Engineer: The target is a DUF1059 domain-containing protein from a Deltaproteobacteria bacterium: MMVKFLVSCRACQRPVMLTARISDPELAELREHLRTAHPAMRLPPSPGVEETLQYFRVEPESGLHEAA

The starting nanobody, numbered sequentially rather than by an antibody scheme, is: QVQLVESGGGSVQAGGSLRLSCAASGRTISNYLVAWFRQAPGKERENVAVIIVSDGSTYYAESVKGRFTISRDNAKNTVYLQMNSLKPEDTAVYYCAAQDWDDDSTAKLSYLRYWGQGTQVTVSS

Computed backbone of the complex, before any changes:
């Protein structure tokens, strides 16, 4: 059983993906979101992992963050 | 093949509540991810909630946290969205969507495989 994370864009507040891991395919999708949904952002041509992820919120199941 | 049909939409005053239903047919959805989306006029469709039906884990967009609750009833092959403390900005067509899920999957929330036809929710001030 793997912990899942909701990955949301900080610029538009929209959830982008639900995933157990952020590896190269997930990073490519996150960069695609920034380029297509937020073209006015100055994303460098080859952003690193941390440079990409600073634009996203990565959260486990919503009820696990705060007591109900 | 999975068919999804939303119901429960309607008009309500701000502060009110509605419960949407997403009835699935064709297959049991026990191994599926099910999600609710909404689209207001002139805006892009956005995800508001996700449930992993197999384990019941739930995930919410920041804009609806604490107000919306997604849930499942496996006996009825149905997923619900309970919407409380409704605001005029919640006005939209609401869609349910689904796809096969296993623990090591990634779901791109704009590209789920199965979609319902939508149900209108209107919140007046």
């Amino acid at each position: 059983m793997m912990v899942k994370f909701l990955v949301s864009c900080r610029a538009c507040q929209r959830p982008v993906m639900l995933t157990a891991r952020i590896s190269d395919p997930e990073l490519a999708e996150l960069r695609e979101h920034l380029r297509t949904a937020h073209p006015a952002m100055r994303l460098p041509p080859s952003p690193g992992v941390e440079e990409t992820l600073q634009y996203f919120r990565v959260e486990p199941e919503s009820g696990l963050h705060e007591a109900a | 093949q999975v068919q999804l049909v939303e119901s429960g939409g309607g008009s309500v005053q701000a502060g009110g509540s509605l419960r949407l239903s997403c009835a699935a047919s064709g297959r049991t959805i026990s191994n599926y991810l099910v999600a609710w989306f909404r689209q207001a006029p002139g805006k892009e469709r956005e995800n508001v909630a996700v449930i992993i039906v197999s384990d019941g884990s739930t995930y919410y967009a920041e804009s609806v946290k604490g107000r919306f609750t997604i849930s499942r009833d496996n006996a009825k092959n149905t997923v619900y969205l309970q919407m409380n403390s409704l605001k005029p900005e919640d006005t939209a067509v609401y869609y349910c969507a689904a796809q096969d899920w296993d623990d090591d999957s990634t779901a791109k929330l704009s590209y789920l495989r199965y979609w319902g036809q939508g149900t209108q929710v209107t919140v007046s001030s």

How does it sit?

Analyst: Every structure and outcome here is a computed prediction, with nothing measured in a lab. Binder CDR3 lies along a target strand, where Ala107 and Leu109 form backbone hydrogen bonds with target Leu18 and Val16. In CDR2, Tyr59 rests against target Lys4, Leu6, Leu18, Pro60 and Glu61. Framework residues reach target Arg14, Pro15 and Glu59.

Engineer: What does arginine in place of binder Ser57 do?

Analyst: It is predicted to destabilize the complex. Serine's contact with target Glu61 gives way to contacts with Met1 and the Met2 backbone. A positive charge may be unwelcome near target Lys4.

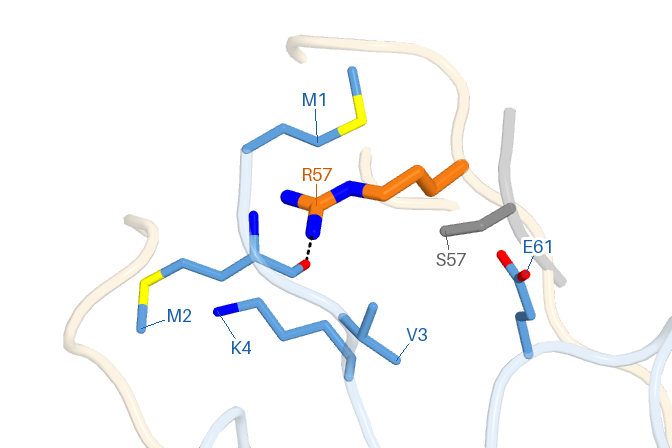
Arginine (orange) in place of Ser57 (gray), with target residues including Met1, Met2, Lys4 and Glu61 in blue. Dashes in these pictures mark polar contacts in a single prediction; the text goes by what most predictions agree on, which may be fewer bonds.

Engineer: And glutamate in place of Asp103?

Analyst: Predicted binding is essentially unchanged. The salt bridge to target Lys4 goes, but glutamate hydrogen-bonds to the target's Met2 backbone and binder Asp104 pairs with target Arg21, perhaps compensating.

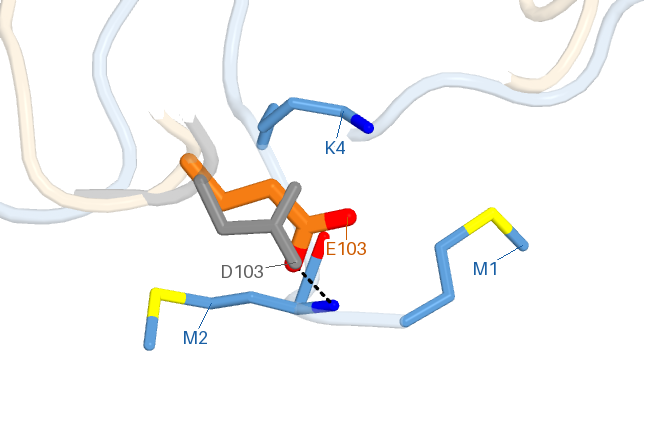
Glutamate in place of Asp103, with target Met1, Met2 and Lys4.

Engineer: Lysine in place of Tyr111?

Analyst: A predicted gain. Tyrosine has no persistent target contact, while lysine just reaches target Glu29, so charge attraction may help. This variant becomes the parent sequence, the base for further mutations.

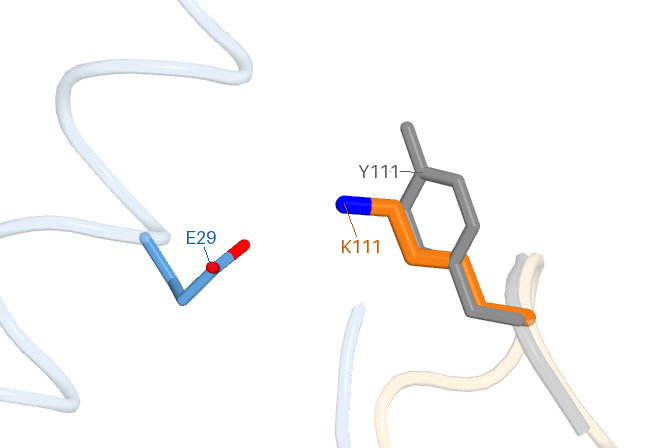
Lysine in place of Tyr111, with target Glu29.

Engineer: Histidine in place of Asp55?

Analyst: The calculation strongly disfavors it. Aspartate touches target Met1 and forms a salt bridge with Lys4; histidine instead hydrogen-bonds to target Glu61, and the binder shifts. Losing an acid beside Lys4 may be the cost.

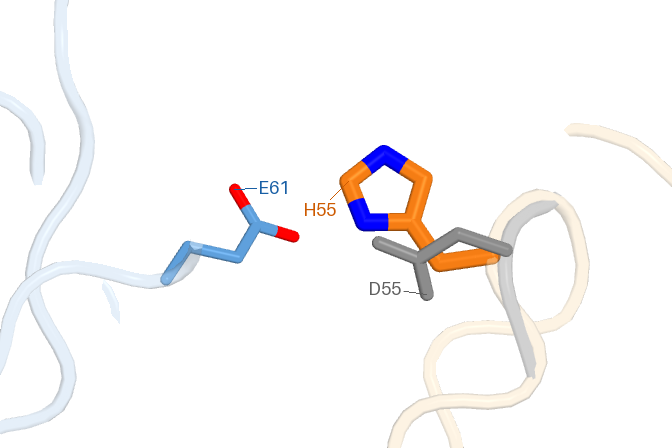
Histidine in place of Asp55, with target Glu61 and the old binder overlaid on the new pose.

Engineer: What about isoleucine in place of Asp55, methionine in place of Tyr59 and leucine in place of Thr106?

Analyst: A large predicted loss, with no reliable placement of the binder. The mutations remove an acid near target Lys4, a broadly contacting ring and a hydroxyl near target Thr19 and Glu26. Their effects cannot be separated.

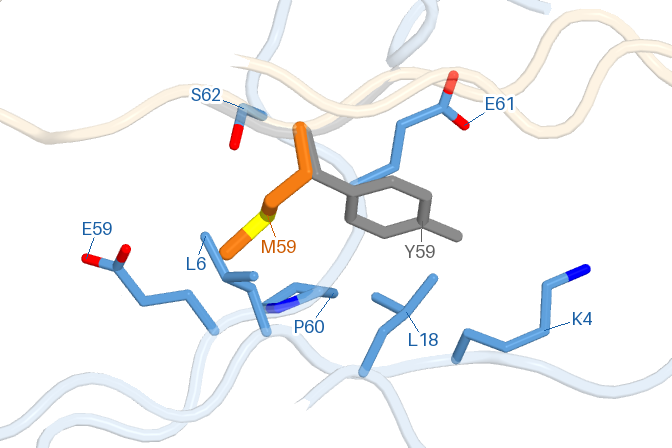
Methionine in place of Tyr59, overlaid on the earlier pose, with target residues including Lys4, Leu6 and Leu18.

Engineer: Leucine in place of Asp103?

Analyst: It is predicted to diminish binding sharply. Aspartate bonds to target Lys4 and the Met2 backbone, whereas leucine only grazes target Met2 and Ala20. Its nonpolar side chain can make neither bond, which probably explains the loss.

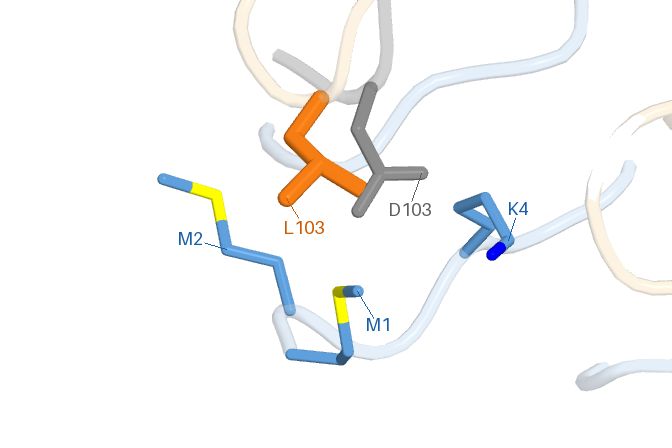
Leucine in place of Asp103, with target Met1, Met2 and Lys4.

Engineer: Histidine in place of Asp55, glutamate in place of Ser57 and isoleucine in place of Lys108?

Analyst: Together they are predicted to stabilize the complex, and all enter the parent sequence. Glu57 takes over the salt bridge to target Lys4, plausibly explaining why His55, against target Met1, is now tolerated. Ile108 gives up lysine's salt bridge to target Glu29 but still touches it and adds target Met17. No single mutation can take the credit.

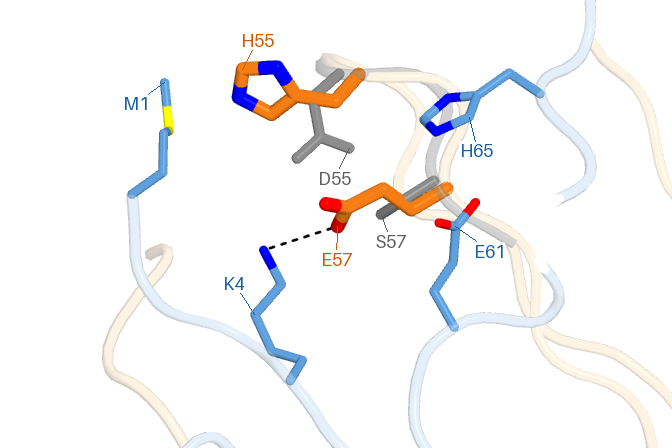
Glutamate in place of Ser57 and histidine in place of Asp55, with target Met1, Lys4, Glu61 and His65.

Engineer: Valine in place of Ile52, threonine in place of Gly56 and glycine in place of Asp104?

Analyst: This variant is heavily disfavored by the calculation. The binder shifts, position 52 leaves target Leu18 for Glu61 and Leu64, and framework contacts with target Arg14 disappear. Neither Thr56 nor Gly104 keeps a lasting contact.

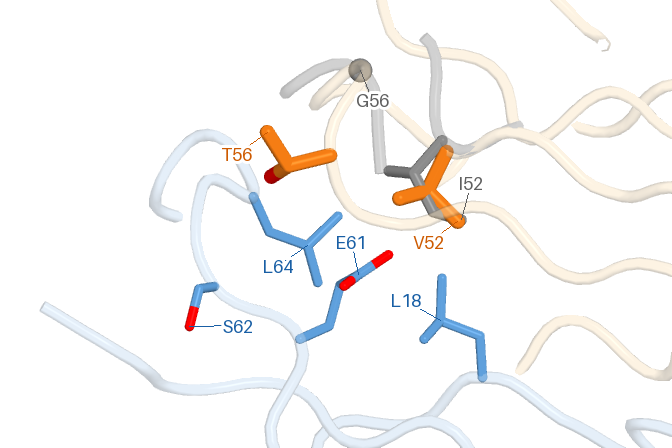
Valine in place of Ile52 and threonine in place of Gly56, with target Leu18, Glu61, Ser62 and Leu64 and the old binder overlaid on the new pose.

Engineer: Threonine in place of Tyr59, glutamine in place of Asp103 and leucine in place of Ile108?

Analyst: The predicted loss is large. Thr59 retains only target Leu6, and Gln103 disengages. Leu108 keeps isoleucine's contacts, so suspicion falls on the other two.

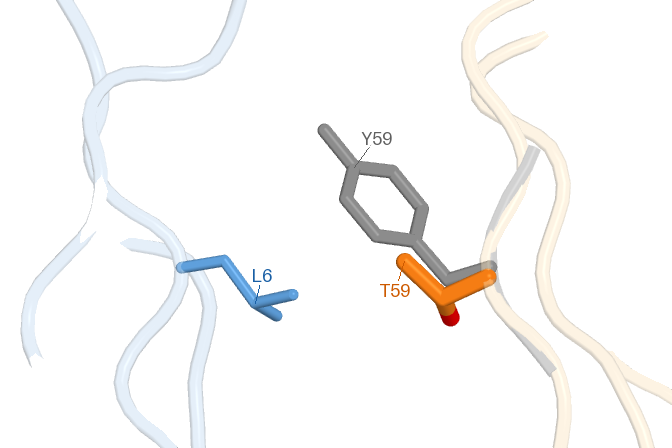
Threonine in place of Tyr59, with target Leu6 and the old binder overlaid on the new pose.

Engineer: Glutamate in place of Asp103, aspartate in place of Thr106 and proline in place of Ile108?

Analyst: They are predicted to destabilize the complex severely, leaving its geometry uncertain. Glu103 alone is tolerated in the starting design. Asp106 might repel target Glu26, and proline might distort CDR3.

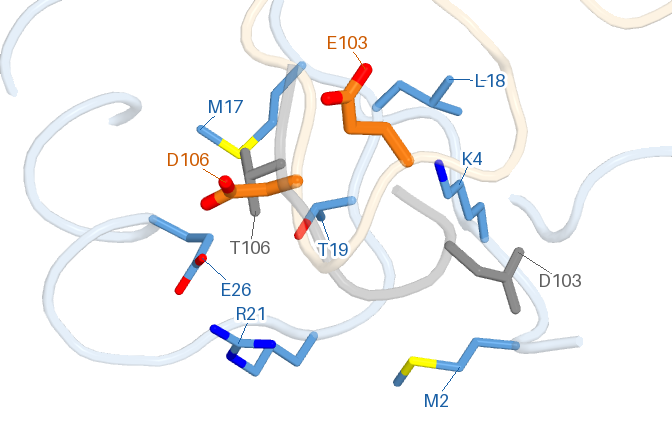
Aspartate in place of Thr106 and glutamate in place of Asp103, with target residues including Lys4, Thr19 and Glu26.

Engineer: Glycine in place of Asp104, alone?

Analyst: The prediction hardly moves, so the parent sequence stays. The hydrogen bond to target Arg21 survives because it uses the binder's backbone.

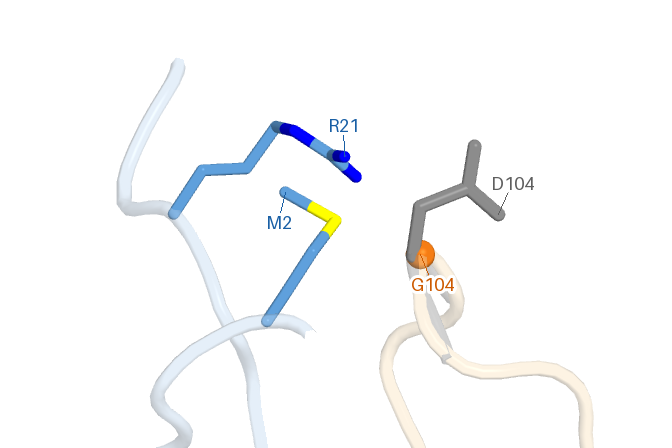
Glycine in place of Asp104, with target Met2 and Arg21.

Engineer: Serine in place of Glu57, alanine in place of Thr58 and proline in place of Asp103?

Analyst: These are predicted to diminish binding greatly. Both salt bridges to target Lys4 vanish, though Pro103 makes a backbone bond to it. Position 58 also loses its hydrogen bonds to target Ser62 and Leu64.

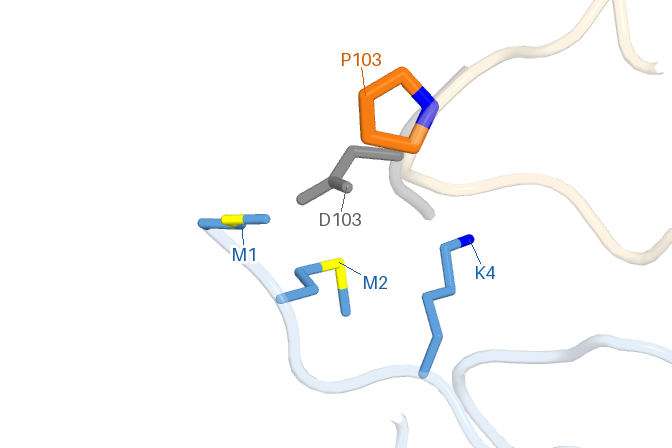
Proline in place of Asp103, with target Met1, Met2 and Lys4.

Engineer: Arginine in place of Ile51, tryptophan in place of Asp103 and glutamate in place of Asp104?

Analyst: A steep predicted loss. Arg51 gains a salt bridge to target Glu66, and Glu104 keeps the backbone bond to target Arg21. Tryptophan still touches target Met2 and Lys4 but lacks aspartate's side-chain bonds to them, a plausible cause.

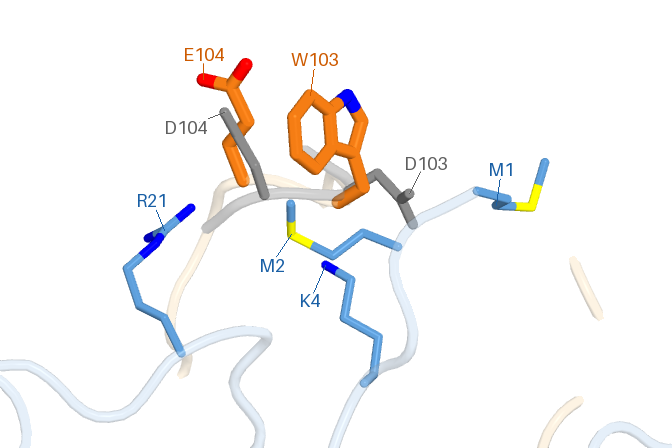
Tryptophan in place of Asp103 and glutamate in place of Asp104, with target Met1, Met2, Lys4 and Arg21.

Engineer: Valine in place of Ile52, alone?

Analyst: It is neutral in the calculation and is not kept. The shorter side chain only brushes target Leu18, while binder Leu33 moves into contact there. With Val52 and Gly104 each tolerated, their earlier loss alongside Thr56 points to that threonine or the combination.

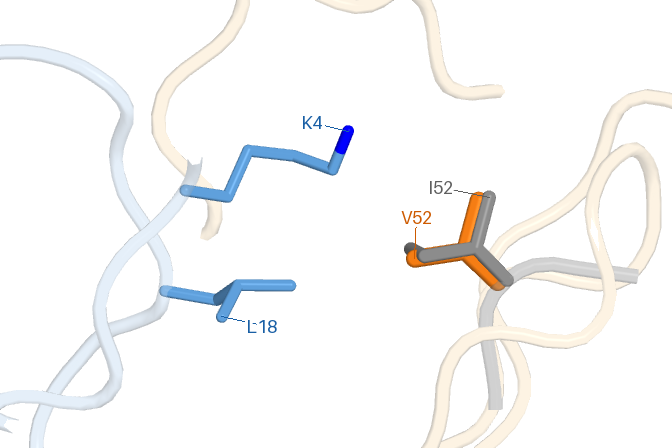
Valine in place of Ile52, with target Lys4 and Leu18.

Engineer: Leucine in place of Ile52, tyrosine in place of Trp101 and glycine in place of Asp104?

Analyst: This variant is predicted to boost binding and becomes the parent sequence. Leu52 stays against target Leu18, Tyr101 touches target Lys4 and Leu18 more lightly than tryptophan, and Gly104 loses the bond to target Arg21. Binder Tyr60 gains a hydrogen bond to target Ser62, and Asp103 settles against target Met2. These mixed changes do not clearly explain the gain.

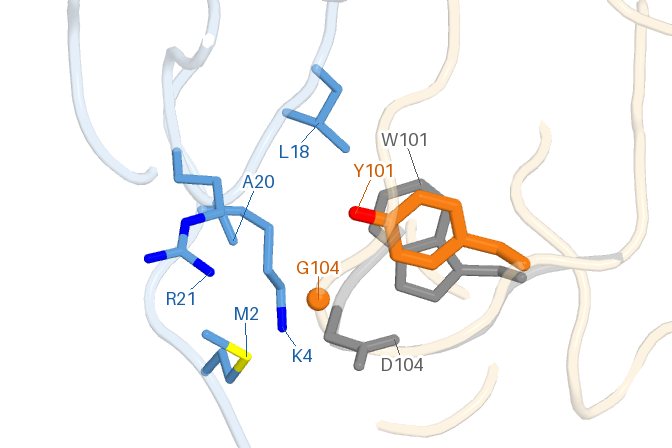
Glycine in place of Asp104 and tyrosine in place of Trp101, with target residues including Lys4, Leu18 and Arg21.

Engineer: Serine in place of Leu52, with glycine in place of both Ser105 and Ala107?

Analyst: The calculation strongly disfavors them, and no dependable arrangement emerges. Serine may cover target Leu18 poorly, while the glycines may loosen the backbone that pairs with it.

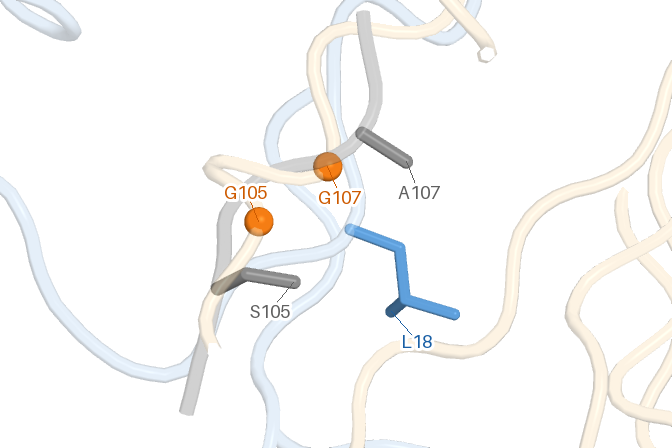
Glycine in place of Ala107 and Ser105, with target Leu18.

Engineer: Phenylalanine in place of Tyr59?

Analyst: Predicted binding holds level, and tyrosine stays. Phenylalanine touches the same target residues, suggesting that the ring matters more than the hydroxyl.

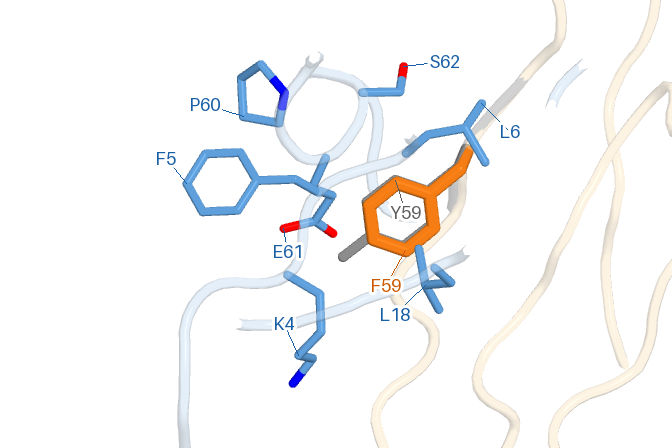
Phenylalanine in place of Tyr59, with target residues including Lys4, Leu6, Leu18 and Pro60.

Engineer: Threonine in place of Ser110?

Analyst: A large predicted loss. Neither residue holds a target contact, yet the binder shifts, losing contacts with target Arg14 and Met1 as Tyr101 closes on target Lys4 and Leu18. Direct contacts do not explain the shift; the branched side chain might reshape CDR3.

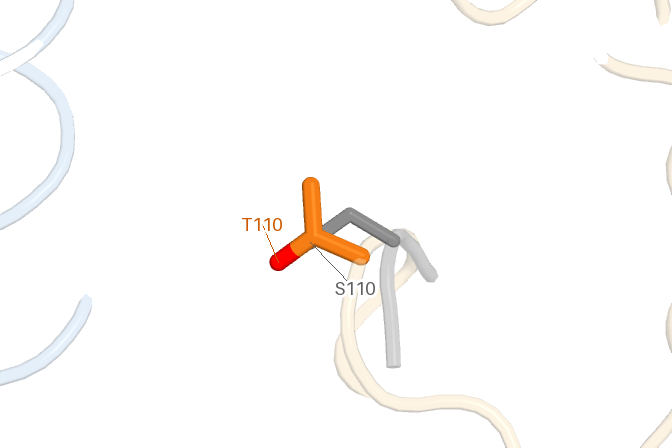
Threonine in place of Ser110, with no target residue close enough to draw.

Engineer: Which design comes out best?

Analyst: The one carrying Leu52, His55, Glu57, Tyr101, Gly104, Ile108 and Lys111: QVQLVESGGGSVQAGGSLRLSCAASGRTISNYLVAWFRQAPGKERENVAVILVSHGETYYAESVKGRFTISRDNAKNTVYLQMNSLKPEDTAVYYCAAQDYDDGSTAILSKLRYWGQGTQVTVSS

It shows a large predicted gain over the start, with a confidently modelled interface in which Lys111 forms salt bridges to target Glu29 and Glu32.

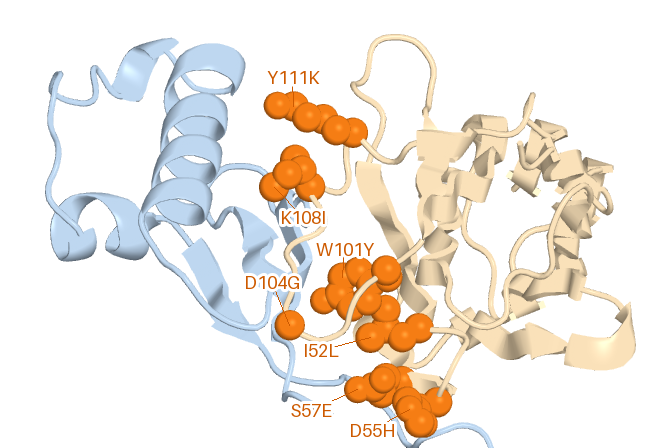
The final complex, with the target pale blue, the binder pale orange and side chains that differ from the start as orange spheres.

Engineer: What does this target want from a binder?

Analyst: The predictions favor acids around target Lys4 and Met2: one at binder position 103, and another at 55 or 57. They also favor lysine at 111, facing the target's acidic helix. The best design has an aromatic ring at 59, where tyrosine or phenylalanine serves, and aliphatic side chains at 52 and 108 against target Leu18 and Met17. It preserves Thr106's hydrogen bonds and the backbone pairing of binder Thr58, Ala107 and Leu109. Position 104 can do without a side chain.

The predictions argue against arginine at 57, a nonpolar residue at 103, threonine at 110, and removing the acid at 55 without a nearby replacement. Threonine at 56, proline at 108 and glycines at 105 and 107 also look risky, though that evidence comes only from combined mutations.